Scientist: A helical tryptophan marks this site on the XisI protein from an Anaerolineae bacterium. The binder is a nanobody, and both chains are numbered sequentially.

Target: MDRLAEIVKREVFWYAGEGLGVELVPLANDQKQVYAIAVVDAPTPKQPPELMIMARVKGDRVIVEADTTDRPLVDALVAAGIPRDKIVLAYAGEPIPEGA

Starting binder: QVQLVESGGGLVQPGGSLRLSCAASGFRGGFSSPPMSGWFRQAPGQGLEAVAAIRRRSGRTYYADSVKGRFTISRDNSKNTLYLQMNSLRAEDTAVYYCAASLLTSDPGDKWKDYWGQGTLVTVSS

Computed backbone of the complex, before any changes:
């Protein structure tokens, strides 16, 4: 796993845990460099799962596809040393650079 | 400081209606942020029961079987307020009602915390 993907995976997986009636399940595809947190009802499923966070590495950029948290992933990625201009908030309508 | 404050409880006759409110302060995004927000109740001598919940992204709702068709959870994100509309109230609905949310803290060392209001008493009696 390259250094950028290692940082993104770590920062996304930080959000894993449990809440009132839910589990926050980390999901990864390391070959595609895609990392996510799913919200799943627990102990008994009542509703379909939803994505809380999803991010992927593309070239030297990080594309944040989803983030519905009140601790934005982008702030954590910047604090971990990723330059803000290498982070694209696709969920907020920022354009994904061509040739990334 | 994160704070949840319930209001709207009181004494009501069977068949009546009440609307509970839960005002949130001290966290970003209000009720649009947590993965799940909801209402819980505790009747005298009973354990805590989940009454209704709402999932933040989808807005999907959950209701205990005992309240389906009578209670409606909703939220107003512009006012950071969660609501429980209670219709066709029965004596069995008598309980202290709590607003709760699982919120992600901004502290680097903390993750998810469960926040609870102080509760509001609902009494359904003739």
């Amino acid at each position: 796993m390259d250094r950028l993907a290692e940082i993104v995976k770590r920062e996304v997986f930080w959000y894993a845990g449990e809440g009132l009636g839910v589990e926050l399940v980390p999901l990864a595809n390391d070959q595609k460099q895609v990392y996510a947190i799913a919200v799943v009802d627990a102990p008994t499923p009542k509703q379909p799962p939803e994505l809380m966070i999803m991010a992927r590495v593309k070239g030297d950029r990080v594309i944040v596809e989803a983030d519905t948290t009140d601790r934005p992933l982008v702030d954590a990625l910047v604090a971990a040393g990723i330059p803000r201009d290498k982070i694209v908030l696709a969920y907020a309508g920022e354009p994904i650079p061509e040739g990334a | 400081q994160v704070q949840l404050v319930e209001s709207g409880g009181g004494l009501v006759q069977p068949g009546g209606s009440l609307r509970l409110s839960c005002a949130a302060s001290g966290f970003r995004g209000g009720f649009s942020s947590p993965p799940m927000s909801g209402w819980f109740r505790q009747a005298p001598g009973q354990g805590l029961e989940a009454v209704a919940a709402i999932r933040r992204r989808s807005g999907r709702t959950y209701y205990a079987d005992s309240v389906k068709g009578r209670f409606t959870i909703s939220r107003d994100n512009s006012k950071n307020t969660l609501y429980l509309q209670m219709n066709s109230l029965r004596a069995e609905d008598t309980a202290v009602y709590y607003c709760a949310a699982s919120l992600l803290t901004s502290d680097p060392g903390d993750k998810w915390k469960d926040y609870w209001g102080q509760g509001t008493l609902v009494t359904v009696s003739s």

Colleague: All structures and effects of edits here are computed predictions, not measurements. The starting binder has no reliable placement on the target.

Scientist: Is R60H, in the binder's CDR2, harmful or helpful?

Colleague: Neither, by prediction. The histidine rests against target P48, but there is no dependable starting pose to compare it with. The start remains the best design so far.

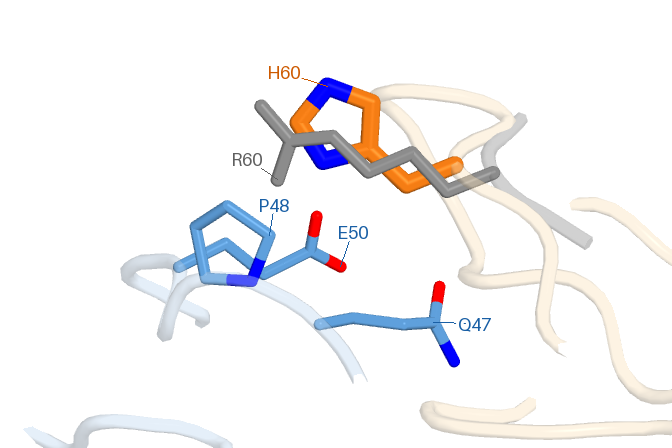
R60H near target Q47, P48 and E50, with the old side chain gray, the new one orange and target residues blue. Each close-up shows one of several predicted models, with close polar atoms joined by dashes; the text goes by what most predictions agree on, which may be fewer bonds.

Scientist: What's the binding verdict on D110N, in CDR3?

Colleague: Indifferent: no real change is predicted. The edit removes a negative charge, but the binder's placement stays uncertain, and it isn't kept.

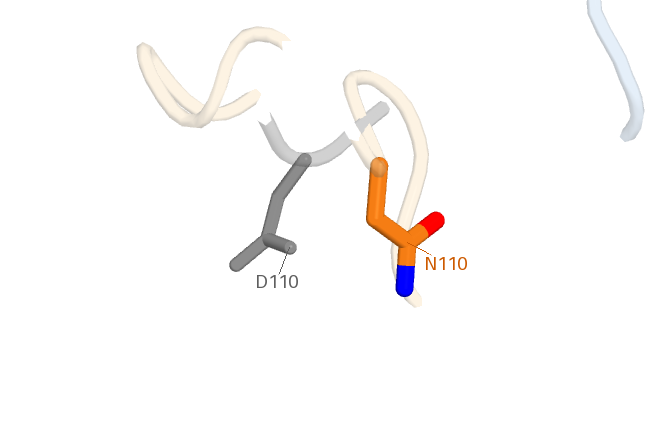
D110N, with the old binder laid onto the new pose and no target residue close enough to draw.

Scientist: How does R28K, in CDR1, change binding?

Colleague: It leaves predicted binding as is. One positive side chain replaces another, with no trustworthy contacts to read for either. R28 stays.

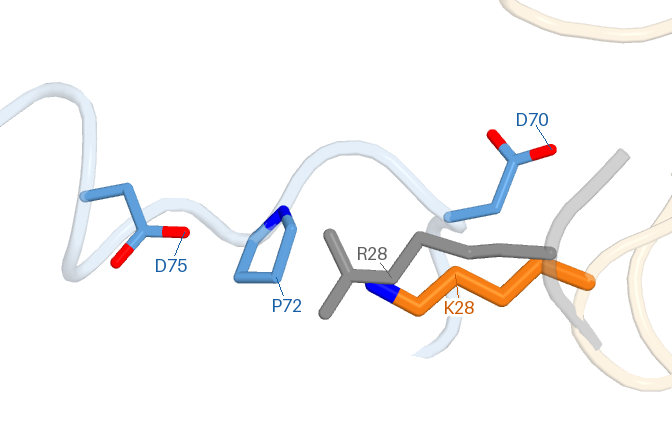
R28K with target D70, P72 and D75.

Scientist: What happens to affinity with Y62F, in CDR2?

Colleague: Predicted affinity holds steady. The ring loses its hydroxyl and the pose remains unresolved, so Y62 stays too.

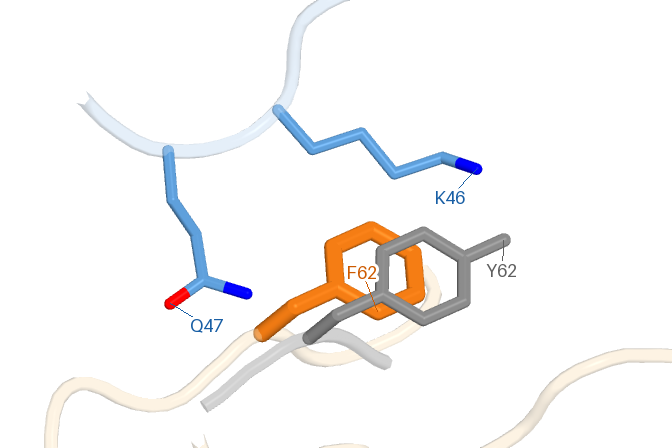
Y62F with target K46 and Q47.

Scientist: Does R56S, also in CDR2, hurt or help?

Colleague: It helps, according to the prediction. The binder now takes a defined pose, with S56 just grazing target T68. So faint a contact hardly explains the gain; removing a bulky, charged arginine may be what lets the loop settle. This candidate becomes the best design so far.

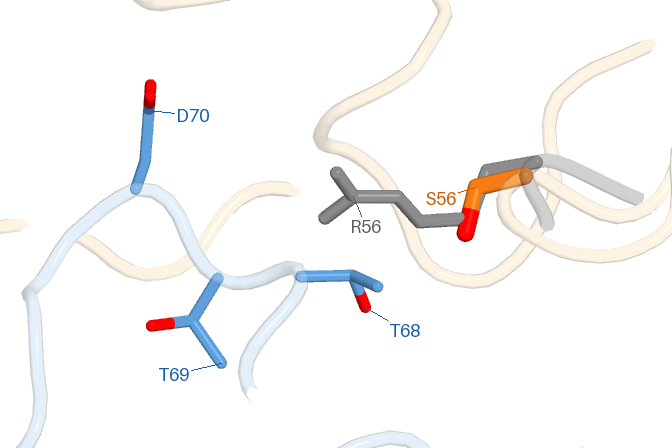
R56S with target T68, T69 and D70.

Scientist: What's the verdict on adding M36S/R60H, in CDR1 and CDR2?

Colleague: Favorable: much stronger predicted binding. Binder M36 lies against target V22. Serine keeps that contact, adds one with target L20 and hydrogen-bonds to the L20 backbone, a natural role for a small hydroxyl beside a loop. Binder position 60 trades packing on target P48 for a hydrogen bond from its own backbone to target Q47.

Elsewhere, binder P35 meets target M52, and binder R57 reaches target A66 and bonds to the L51 backbone. Neither edit can take sole credit, since R60H alone is seen only in a different background. Both carry forward.

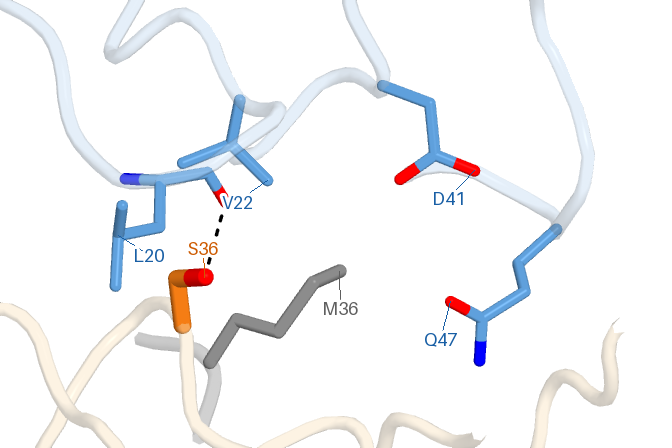
M36S with target L20, V22, D41 and Q47.

Scientist: Explain briefly how L104G/S106R, in CDR3, changes binding.

Colleague: It badly erodes predicted binding. Binder L104 nestles against target W14, Y15 and R71, and its backbone bonds to R71. Glycine holds none of this. Binder S106 only brushes target R71, and arginine there finds no lasting partner. Losing the leucine's hydrophobic packing seems the likelier cause, though a positive charge near target R71 could contribute. Both edits are dropped.

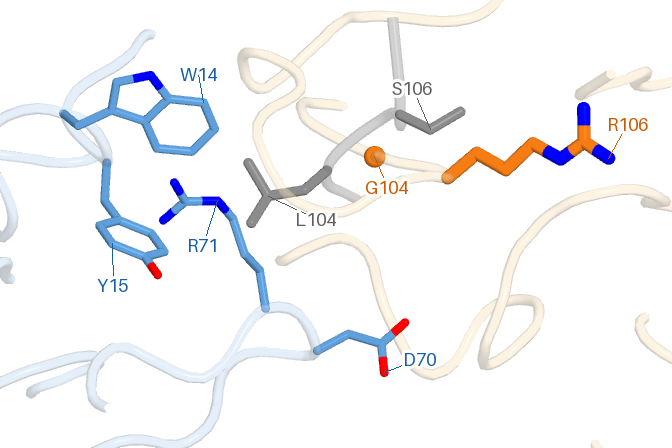
L104G/S106R with target W14, Y15, D70 and R71.

Scientist: What happens to affinity when A101R enters CDR3?

Colleague: Predicted affinity falls sharply. Either residue only skims target L20, but other contacts vanish: binder P35 leaves target M52, binder R57 leaves target A66, and binder S56 loses a hydrogen bond to target E50. The long side chain may be displacing neighboring loops. A101 stays.

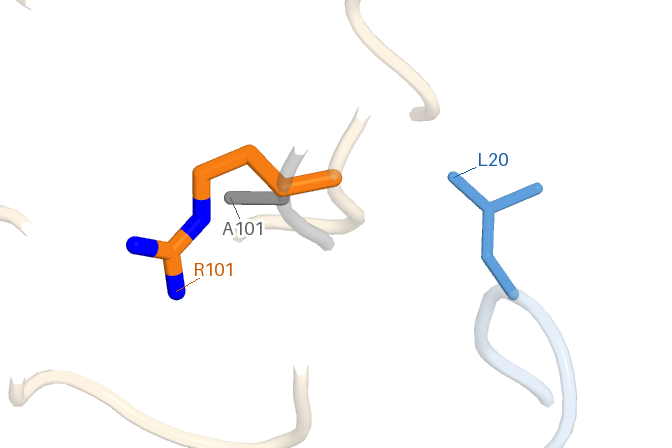
A101R with target L20.

Scientist: Is S102L, next door, harmful or helpful?

Colleague: Very helpful, the prediction says. Serine's hydrogen bond to the target L20 backbone gives way to leucine lying along target E18, G19 and L20. Binder D114 now bonds to that backbone and touches target G19, while binder A100 meets target L20. The target loop thus appears to gain nonpolar cover while keeping a polar partner. This is now the best design so far.

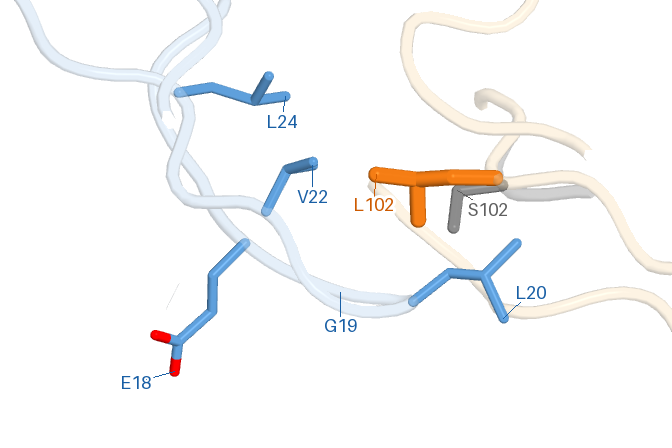
S102L with target E18, G19, L20, V22 and L24.

Scientist: What's the binding verdict on A101H/D114S, both in CDR3?

Colleague: Unfavorable: much weaker computed binding. Like alanine, H101 scarcely reaches target L20. S114 still touches that leucine, but lacks aspartate's bond to its backbone and the contact with target G19. Binder S36 also loses its bond to the L20 backbone, and binder P35 leaves target M52. New contacts, including binder P34 on target T68, evidently don't compensate. Either edit could be responsible, and neither is kept.

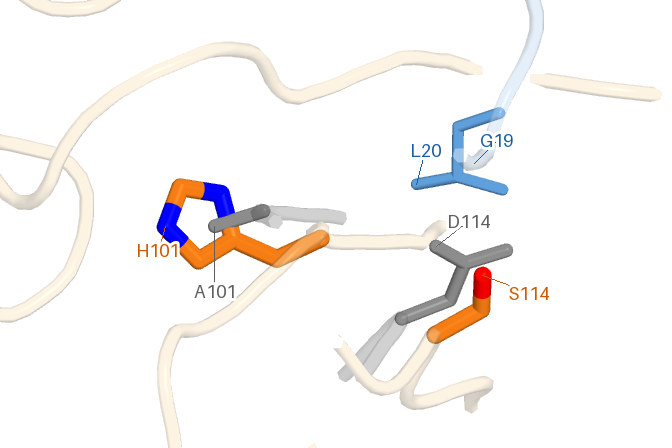
A101H/D114S with target G19 and L20.

Scientist: How does S33L, in CDR1, change binding?

Colleague: It weakens modelled binding. Leucine keeps serine's contact with target D70 and adds T69, but binder R57 comes off target A66, and binder H60 loses a hydrogen bond to target Q47. Extra bulk in CDR1 may come at the expense of CDR2's fit. S33 stays.

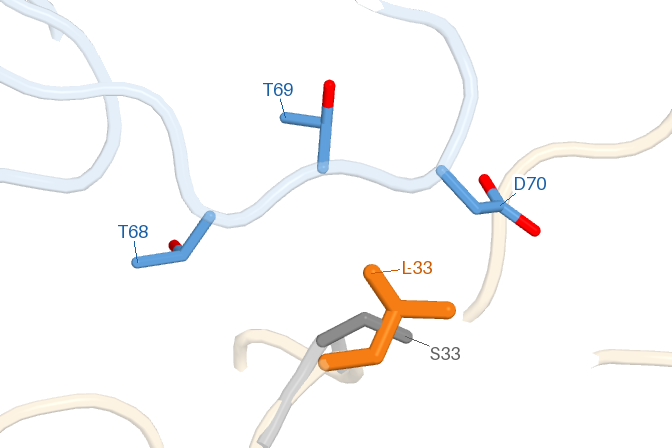
S33L with target T68, T69 and D70.

Scientist: What happens to affinity with P35I/H60S, in CDR1 and CDR2?

Colleague: Expected affinity drops steeply. Binder P35 sits on a hydrophobic patch of target L24, V39 and M52, and isoleucine reaches only V39 and M52. Binder S60 still hydrogen-bonds to target Q47, but lacks histidine's backbone bond and its packing on Q47 and P48. Binder S36 also lets go of target L20, although binder R55 gains a salt bridge to target E50. Proline's rigidity, histidine's ring or both may matter. The pair is dropped.

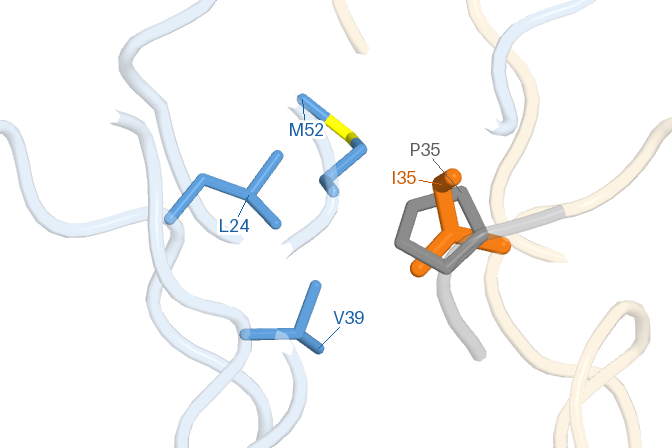
P35I with target L24, V39 and M52.

Scientist: Does L102Y/L104V, in CDR3, hurt or help?

Colleague: It is predicted to hurt a great deal. Tyrosine keeps leucine's contacts, extends to target V22 and L24, and bonds to the target E18 backbone. The shorter valine holds target W14 and R71 but loses Y15, which binder W112 now lies against. Binder S33, R57 and H60 lose contacts with target D70, A66 and Q47, respectively. The larger ring may shift the binder, or valine may fill its place poorly; this candidate can't separate the two. Both leucines stay.

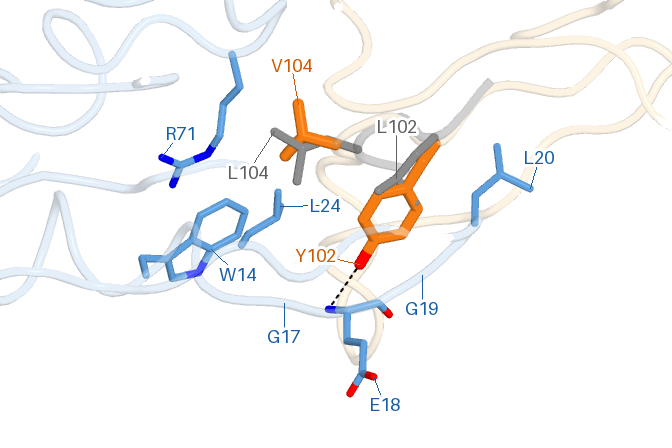
L102Y/L104V with target W14, G17, E18, G19, L20, L24 and R71.

Scientist: What's the verdict on S56R, which restores the starting residue?

Colleague: Unfavorable: far weaker predicted binding. In the best design so far, S56 hydrogen-bonds to target E50 through both backbone and side chain. Arginine might seem a good match for glutamate, yet it lies against target T68 instead. Binder R57 loses its hold on target L51 and A66, and binder H60 loses a bond to target Q47. This again suggests that arginine keeps CDR2 from seating closely. S56 stays.

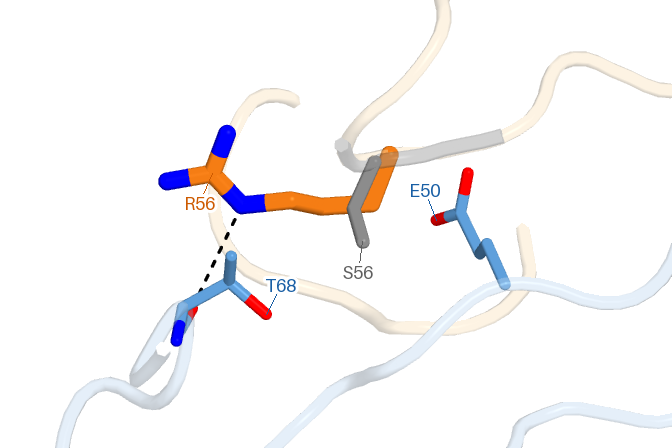
S56R with target E50 and T68.

Scientist: How does S36D, in CDR1, change binding?

Colleague: It erodes predicted binding. Aspartate keeps target V22 but loses both the packing and the backbone bond at target L20. Binder S33 leaves target D70, while binder R55 gains contacts with target V39 and Q47. Serine's hydroxyl can donate a hydrogen bond, which neither a charged aspartate nor the original methionine side chain can, and that may explain the preference. S36 stays.

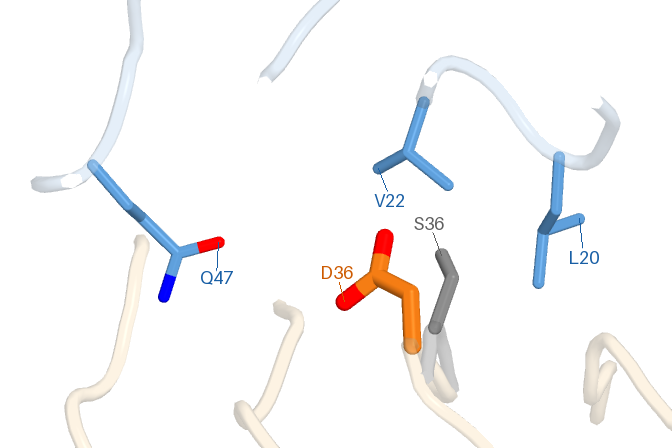
S36D with target L20, V22 and Q47.

Scientist: What happens to affinity with K111R, in CDR3?

Colleague: Computed affinity holds steady. Both residues lie against target W14 and bond to its backbone. Arginine gives up lysine's bond to the target A16 backbone, seemingly at little cost. The edit isn't carried forward.

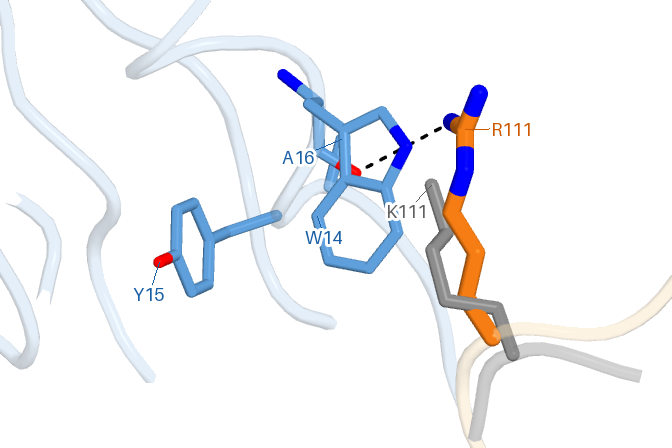
K111R with target W14, Y15 and A16.

Scientist: Which candidate ranks best overall?

Colleague: The one carrying M36S/R56S/R60H/S102L. It ranks far above the start and has a confidently predicted interface.

Its sequence: QVQLVESGGGLVQPGGSLRLSCAASGFRGGFSSPPSSGWFRQAPGQGLEAVAAIRSRSGHTYYADSVKGRFTISRDNSKNTLYLQMNSLRAEDTAVYYCAALLLTSDPGDKWKDYWGQGTLVTVSS

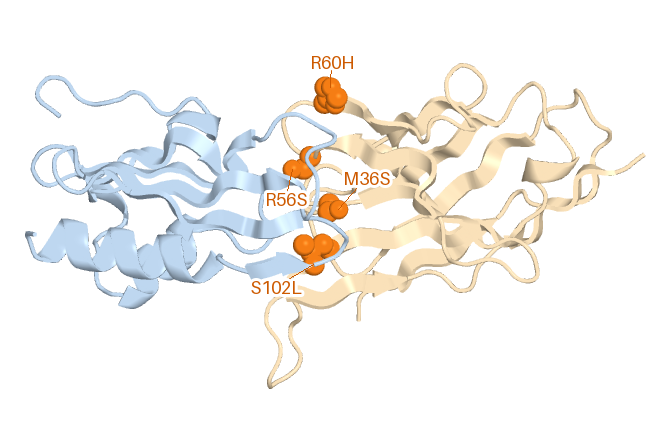
The whole final complex, with the target pale blue, the binder pale orange and side chains that differ from the start as orange spheres.

Scientist: So what does this target want from a binder?

Colleague: The predictions favor surrounding target L20 while giving its backbone polar partners. Binder A100, L102 and framework F40 and W116 supply the nonpolar cover, and S36 and D114 supply the hydrogen bonds. Nearby, binder P35 and W112 cover target L24 and M52. At the target's helical W14 and Y15, the favored binder has leucine at 104 and a long, positive side chain at 111, either lysine or arginine.

In CDR2, the predictions favor a small polar residue at 56, which joins binder R57 and S58 in bonding to target E50. Binder R55 forms a salt bridge with target D41, and binder H60 lies against target Q47 and P48.

They disfavor arginine at binder 56 or 101, aspartate at 36 and leucine at 33. Shrinking L104, enlarging L102 or replacing P35, H60 or D114 also looks risky, though that evidence comes only from paired edits. Above all, they favor side chains that let all three loops seat together, since an added local contact can come with losses across the interface.